Q: How can a nanobody grip a surface where oily side chains lie among charged ones, covering the former without stranding the latter away from water? The target is an archaeal RelE/ParE family toxin from a type II toxin-antitoxin system.

Target sequence: MIDKENYVVFVSRELEINFENLKENHDLYKNILKAIETLKKDPTSGIKISKKLWPKEYIKKYKITNLWKYNLFNGWRLVYTIKSDQIKIISIIIEWFNHKSYEKRFKY

Starting nanobody: EVQLVESGGGLVQPGGSLRLSCVGSGRTDSILYVGWYRQAPGQEPEFLARIPAFEPPPYADSVKGRFTISRDLAKSTVYLQMDYLKPEDTAVYYCNALDILTMTQAWGQGTQVTVSS

In silico complex, binder last:
């Protein structure tokens, strides 16, 4: 069985820039970095989000076939999807939300 | 579809410097995971560096400290600055883009770098 390389990437250049700009908000930046490190070791470390809760935008724009959340501290959540081929697994970070924004996006 | 064109190769003396460019065109609205590779005759391609830079490690050990990858998002261009070049750096240098939404790869045509006195 071939071991696959695990990668973590941001879904867009805008999101990547937004992450770099979080350096002024030190705690959230550190939290996301730790989540990235964990996902590089085990992409399934998050909690799977039921398909009936998937935003239609994610399906249409990003062609997701799975959706996961990774709990950060203080109610923040990192939302990502996993894509793979024969040699690699890529965890694609789509968004992160505070608790209130997450509940609005992912009702029920 | 992404198309890539490398440039900046040439003949340089040991200890010299070159800057390679990888210009992307076509469908560049997807996130692109861009890397540099090199291949000497009769050898397998060697990974050199990758951007985004948070992928550990962004550089192969053989070039760490001597090569620097960077990008200009406005120009859809990724650079490889190569300093303190050695004869063993002689190879064809390729850039590669992975479109993470489709899991497809694009390769440039390559640019020759020759380090010789």
């Amino acid at each position: 069985m071939i071991d696959k390389e695990n990668y973590v990437v941001f879904v867009s250049r805008e999101l990547e820039i937004n992450f770099e700009n979080l350096k002024e908000n030190h705690d959230l930046y550190k939290n996301i970095l730790k989540a990235i490190e964990t996902l590089k070791k085990d992409p399934t470390s998050g909690i799977k989000i039921s398909k009936k809760l998937w935003p239609k935008e994610y399906i249409k724009k990003y062609k997701i076939t799975n959706l996961w959340k990774y709990n950060l501290f203080n109610g923040w959540r990192l939302v990502y999807t996993i894509k793979s081929d024969q040699i690699k697994i890529i965890s694609i970070i789509i968004e992160w939300f505070n608790h209130k924004s997450y509940e609005k996006r992912f009702k029920y | 579809e992404v198309q890539l064109v490398e440039s900046g190769g040439g003949l340089v003396q040991p200890g010299g410097s070159l800057r390679l460019s990888c210009v992307g065109s076509g469908r560049t609205d997807s996130i692109l995971y861009v890397g540099w590779y090199r291949q000497a005759p009769g050898q397998e391609p060697e990974f050199l560096a990758r951007i985004p830079a948070f992928e550990p490690p962004p550089y192969a050990d053989s070039v760490k400290g001597r090569f620097t990858i960077s990008r200009d998002l406005a120009k859809s261009t990724v650079y490889l600055q190569m300093d303190y070049l050695k004869p063993e750096d002689t190879a064809v240098y390729y850039c590669n883009a992975l479109d993470i939404l489709t899991m497809t790869q694009a390769w440039g045509q390559g640019t020759q770098v020759t380090v010789s006195s």

A: It needs loops that match both shape and chemistry. All structures and outcomes here come from a prediction model, so real binding may differ. Numbering runs sequentially along each chain, without an antibody scheme, and mutations are always in the binder.

Q: The starting design is the current lead, with no reliable placement on the target. Is M103→R, in CDR3, predicted to bind more tightly?

A: No, less tightly. The placement stays uncertain, so no contact explains the cost of adding this charge.

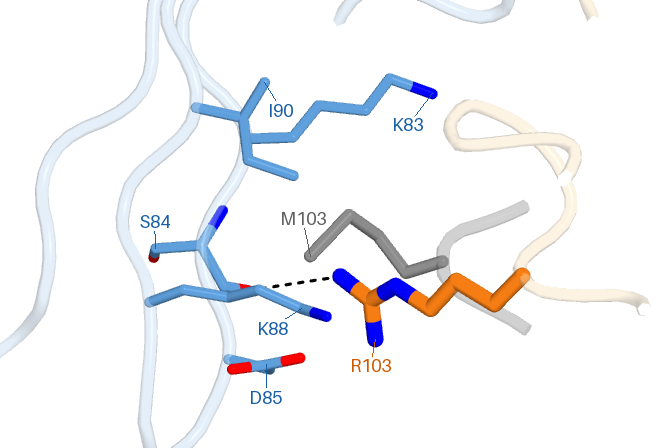
M103→R near target K83, D85 and K88, with the old side chain gray, the new one orange and target residues blue. Dashes in these pictures mark polar contacts in a single prediction; the description keeps to bonds found in a majority of the models.

Q: How does I100→F, also in CDR3 and without known partners, affect predicted recognition?

A: It looks essentially the same. The aromatic ring alone does not settle the binder, and the lead stands.

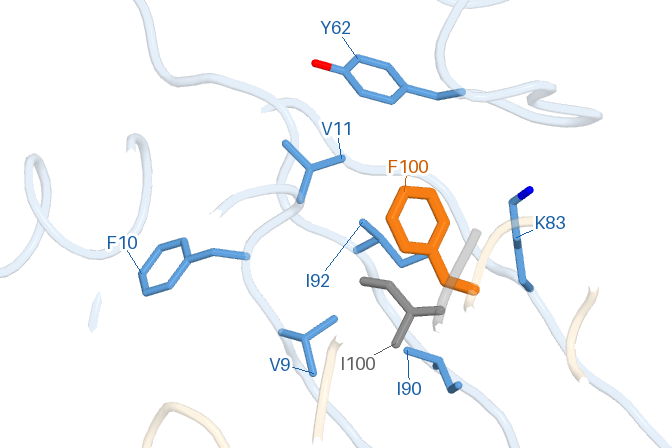
I100→F with target V9, V11, I90 and I92.

Q: True or false: L98→K/I100→L/M103→G, in that still unplaced loop, would boost predicted affinity.

A: False; it goes down. CDR3 gives up hydrophobic surface, which may matter, but there is still no trustworthy pose to show why.

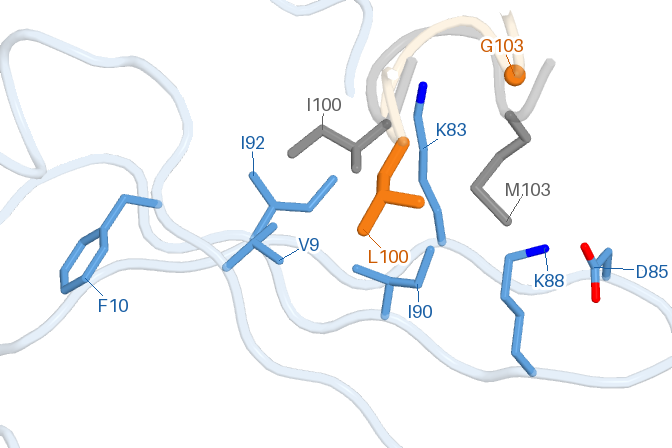
I100→L/M103→G with target V9, K88 and I90.

Q: Would you expect E55→W, at a CDR2 position with no established contacts, to help engagement?

A: No, it should hinder it. The binder remains unplaced, leaving the loss unexplained.

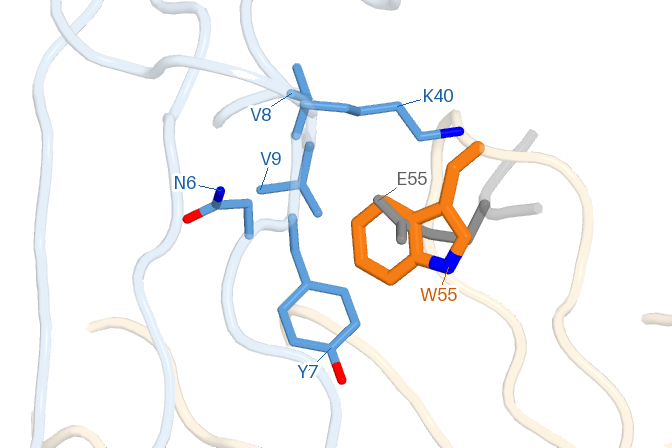
E55→W with target N6, Y7 and K40.

Q: Is P52→I/E55→W/I100→F, spanning CDR2 and CDR3 of the unplaced starting design, predicted to bind more tightly?

A: Yes, and it becomes the current lead. A defined pose emerges: binder I52 and W55 lie against target Y7, W55 also meets K40, and binder F100 covers target V9, V11, I90 and I92. Neither W55 nor F100 helps alone, so replacing the proline may let the loops engage together, though P52→I is not tested separately.

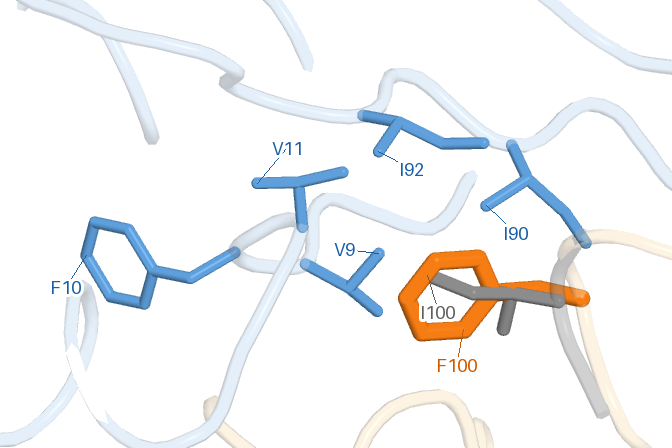
I100→F with target V9, V11, I90 and I92.

Q: In CDR1, L32 rests against target Y7, V9 and I90. What does L32→F do to predicted recognition?

A: Recognition improves, and this mutation is kept. F32 meets target V9, F10 and E16, while binder D29 gains a salt bridge to target R13 and framework L73 reaches target I17. The larger ring probably reseats the binder toward that helix.

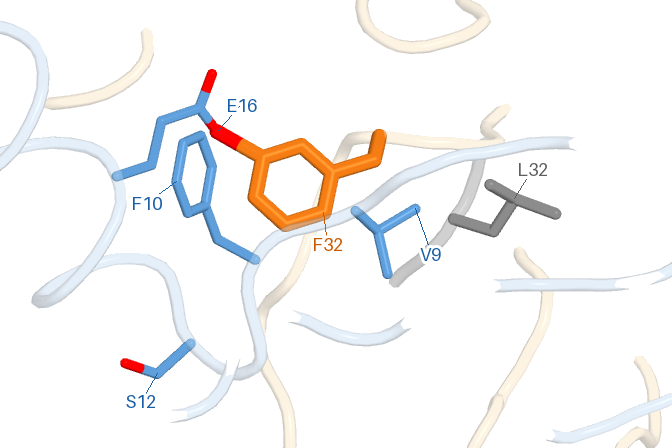
L32→F with target V9, F10 and E16, the old binder overlaid on the new pose.

Q: A53, in CDR2, only grazes target V8. True or false: A53→G would raise predicted affinity.

A: False; it falls sharply. G53 still grazes V8, but binder F54 loses its backbone hydrogen bond to target K40, and the D29 salt bridge disappears. Glycine's flexibility may unsettle the loop.

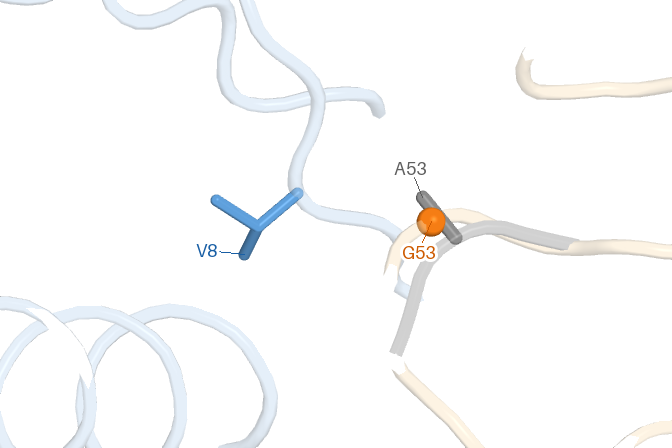
A53→G with target V8.

Q: Binder D29 pairs with target R13, while V34 and R50 have no steady partners. Would you expect D29→I/V34→T/R50→G to help?

A: Yes, it should help greatly, and all three enter the lead. None of the new residues holds a steady contact, and binder F32 loses its own. Instead, binder T28 and S30 hydrogen-bond to the backbone of target R13 and S12, respectively. CDR1 seems to find a better seat, but no single mutation can be credited.

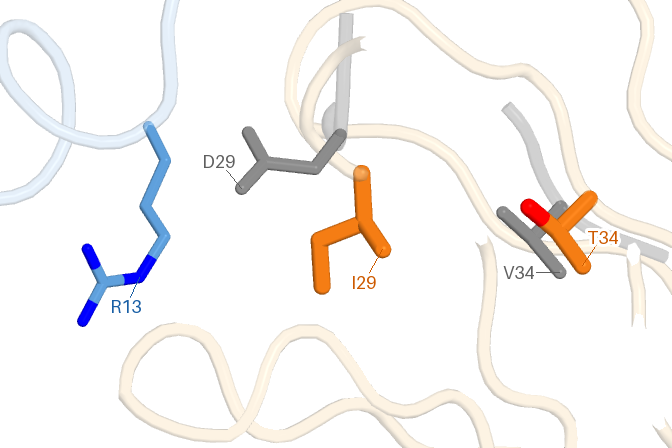
D29→I/V34→T with target R13.

Q: P58, in CDR2, makes no lasting target contact. Is P58→K predicted to bind more tightly?

A: No, far less tightly. K58 finds no partner either, and binder T28 and S30 lose contacts with target R13 and S12. Proline's rigidity may support the pose from a distance.

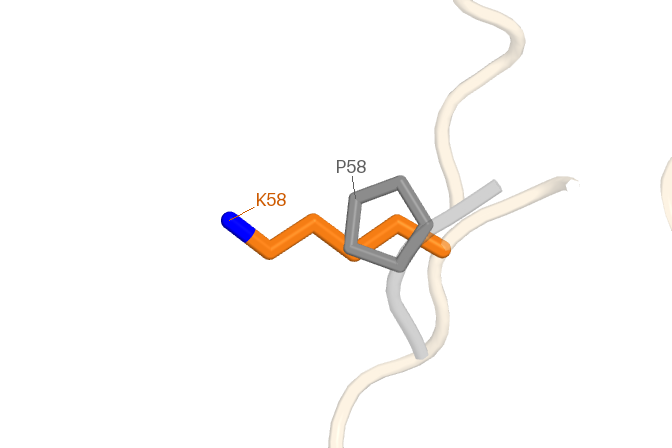
P58→K, with no target residue close enough to draw.

Q: Binder S30 hydrogen-bonds to target E16 and the backbone of S12. How does S30→G affect predicted recognition?

A: It suffers badly. G30 merely brushes target F10, and binder Y33 and F100 lose contact with target Y7. The serine hydroxyl, which glycine lacks, probably anchors CDR1.

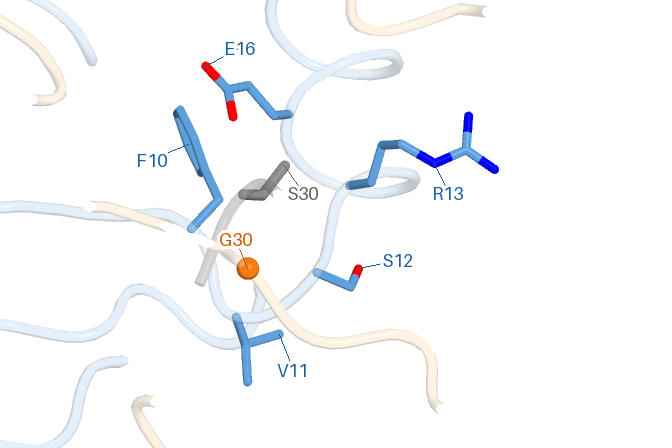
S30→G with target F10, S12 and E16.

Q: In the current lead, A53 lightly touches target V8 and E16. True or false: A53→G would boost predicted affinity in this setting.

A: False; it drops steeply again. G53 has no steady contact, the pose shifts, and binder T28 and S30 lose their hydrogen bonds to the target backbone. Alanine's likely contribution is loop shape.

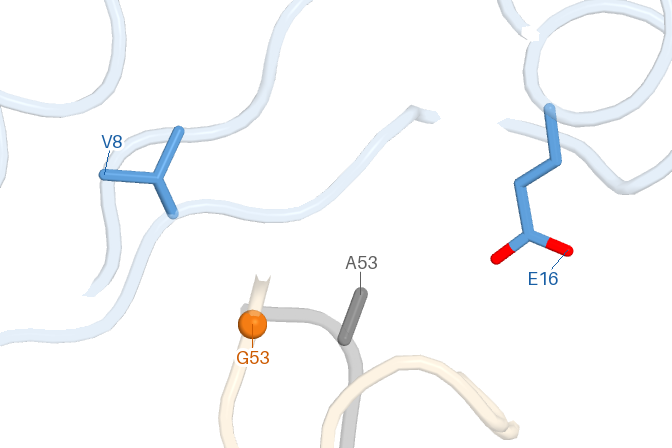
A53→G with target V8 and E16.

Q: Would you expect A53→G/P58→K/L98→I to help? Besides A53's light contacts, L98 skims target K88, and P58 has no partner.

A: No, it should hinder engagement severely. K58 forms a salt bridge with target E5 and a hydrogen bond to Y7, but G53 and I98 lack steady contacts, and CDR1 loses its bonds to the target backbone. The new charge pair apparently cannot compensate.

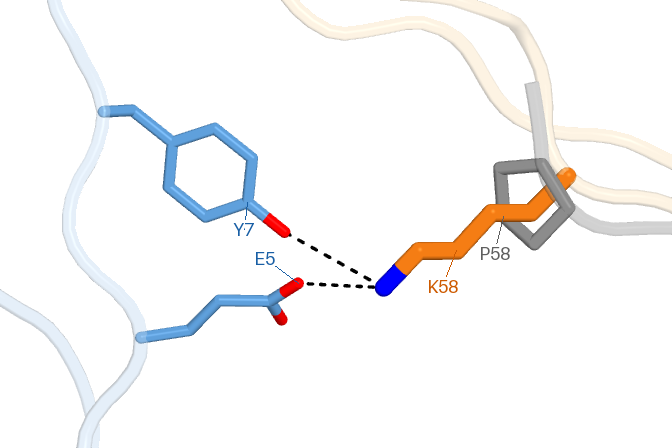
P58→K with target E5 and Y7.

Q: Is L98→I alone, at that glancing contact with target K88, predicted to bind more tightly?

A: No, far less tightly. I98 sits more fully against K88, yet binder S30 loses its hydrogen bond to target E16, and L73 leaves target I17. Branching next to the backbone may reshape CDR3 and disturb the wider fit.

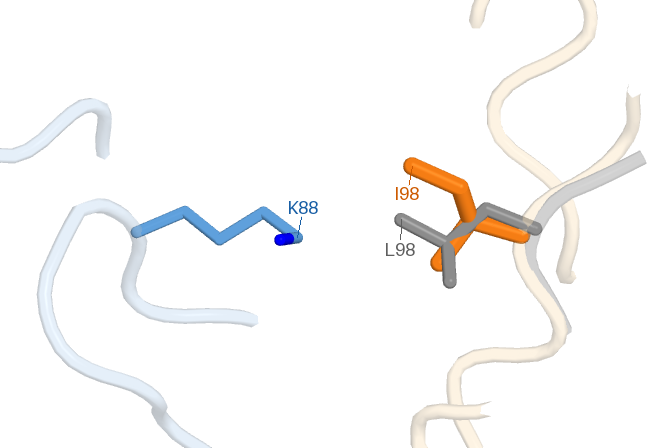
L98→I with target K88.

Q: What about predicted recognition with S30→G/A53→G/L98→I, replacing the serine bonded to target S12 and E16 and the residues skimming V8, E16 and K88?

A: It suffers heavily, as with each mutation alone. G30 and I98 have no steady partners, and G53 just brushes target V9. Binder L101 reaches target V11 and I92, but that seems a poor trade for the serine anchor.

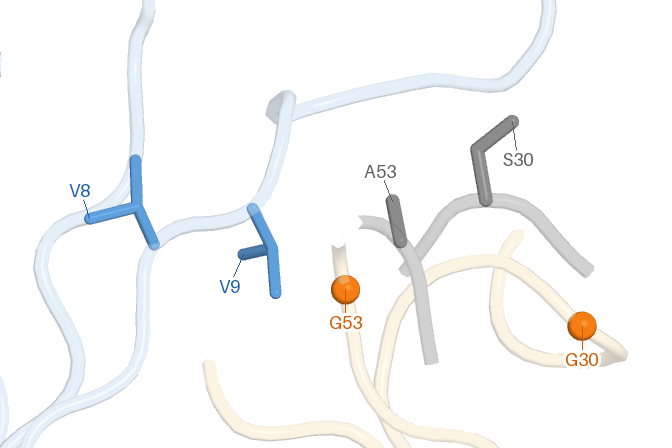
S30→G/A53→G with target V8 and V9, the old binder overlaid on the new pose.

Q: Binder L98 skims target K88, F100 covers Y7, V9, K88 and I90, and L101 meets Y62 and makes a backbone hydrogen bond to K83. True or false: L98→F/F100→M/L101→F would boost predicted affinity.

A: False; it goes far down. F98 lies against target K88 and F101 against V11 and Y62, but M100 only grazes V9, K83 and I92. Losing the ring at 100 is a plausible cause, though the mutations cannot be separated.

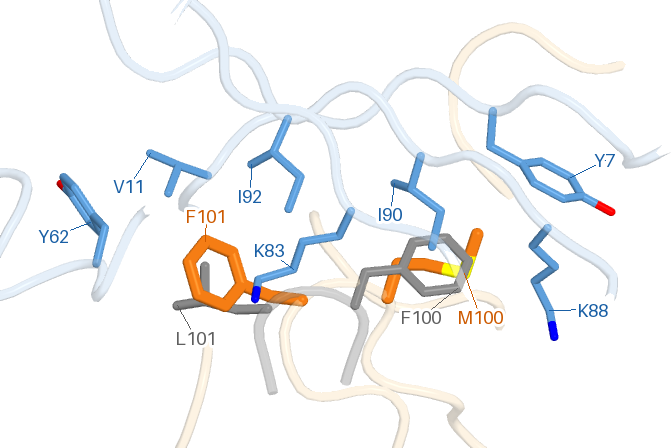
F100→M/L101→F with target V11, Y62, K83 and I92.

Q: Would you expect S30→Q to help, putting another polar group where serine bonds to target S12 and E16?

A: No, it should hinder engagement greatly. Q30 only brushes target V11 and S12, without those bonds. Glycine also does poorly, so this spot seems to need a hydrogen-bonding side chain with serine's short reach.

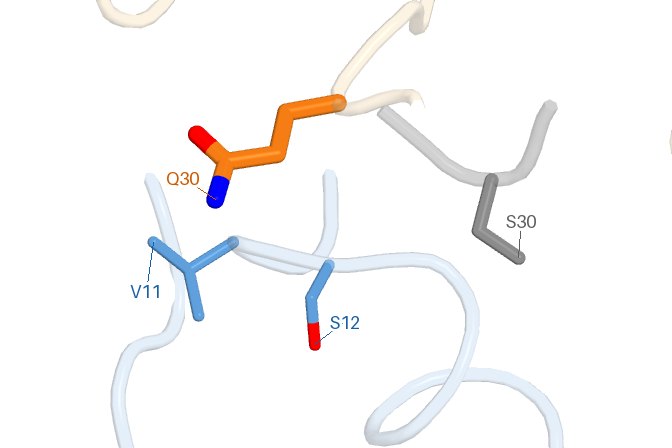
S30→Q with target V11 and S12, the old binder overlaid on the new pose.

Q: Binder F54 nestles among target F10, F19 and I36, with L98 beside K88 and F100 over Y7, V9, K88 and I90. Is F54→Y/L98→W/F100→W predicted to bind more tightly?

A: No, much less tightly. The pose shifts: Y54 hydrogen-bonds to target E20, W98 meets Y7 and K88, and W100 bonds to the backbone of V11. CDR1 loses its bonds to the target backbone, suggesting that the larger groups together displace the binder.

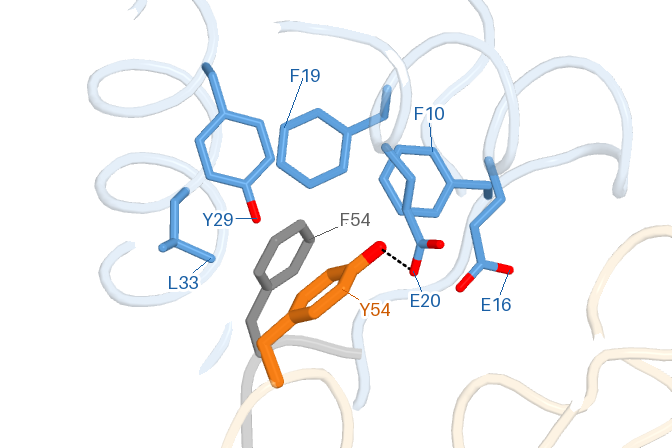
F54→Y with target F19, E20 and L33, the old binder overlaid on the new pose.

Q: Binder T28 rests against target R13 and hydrogen-bonds to its backbone. How does T28→Y affect predicted recognition?

A: Recognition improves, giving a new lead. Y28 only grazes R13, but binder I29 now lies against that arginine, and binder M103 gains contact with target K88. The benefit is probably indirect, and the threonine's hydrogen bond appears dispensable.

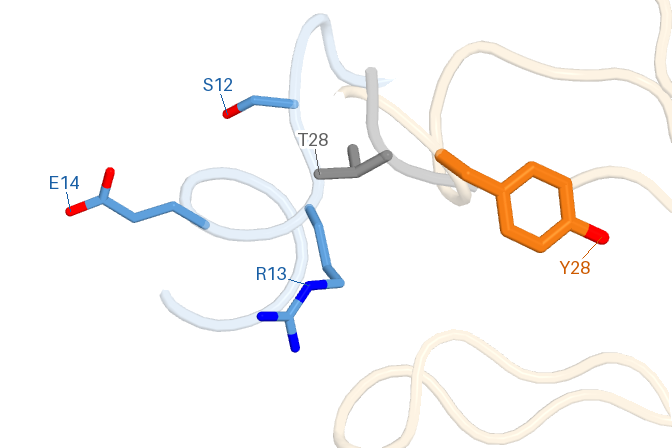
T28→Y with target S12, R13 and E14.

Q: Which design comes out best overall?

A: That last one, carrying T28→Y/D29→I/L32→F/V34→T/R50→G/P52→I/E55→W/I100→F. Its interface is confidently modelled, and its predicted binding is far better than the starting design's.

Final sequence: EVQLVESGGGLVQPGGSLRLSCVGSGRYISIFYTGWYRQAPGQEPEFLAGIIAFWPPPYADSVKGRFTISRDLAKSTVYLQMDYLKPEDTAVYYCNALDFLTMTQAWGQGTQVTVSS

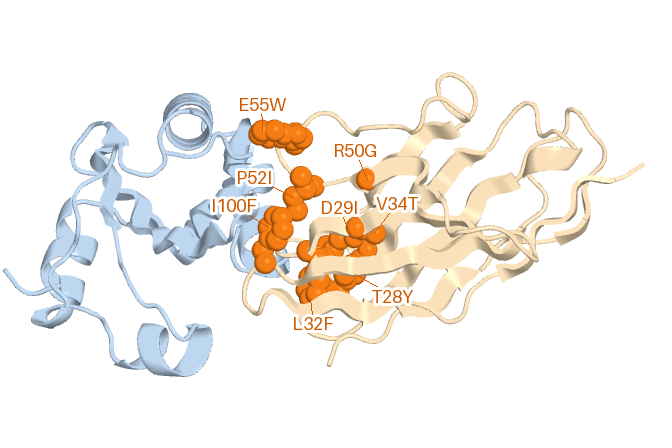
The final complex, with the target pale blue, the binder pale orange and side chains that differ from the start as orange spheres.

Q: So what does this target want from a binder?

A: The predictions favor hydrophobic cover for its strands. Binder F100 spans target Y7, V9, K88 and I90, I31 covers V11 and I92, and Y33, I52 and W55 gather around Y7. Binder F54 fits among target F10, F19 and I36, while L101 meets target Y62 and M103 meets D85, K88 and I90.

At the polar edge, they favor a short hydroxyl side chain at binder 30 for target S12 and E16. Framework R71 also pairs with target E16, the backbones of binder L73 and A74 bond to target R13, and binder I29 lies against it, with tyrosine preferred to threonine at 28.

They also favor keeping binder A53, P58 and L98, which hardly touch the target but probably shape the loops. Avoid glycine at 30 or 53, glutamine at 30, lysine at 58, isoleucine at 98, and enlarging 54, 98 and 100 together. In these models, a new salt bridge or hydrogen bond is worth little if the rest of the interface slips.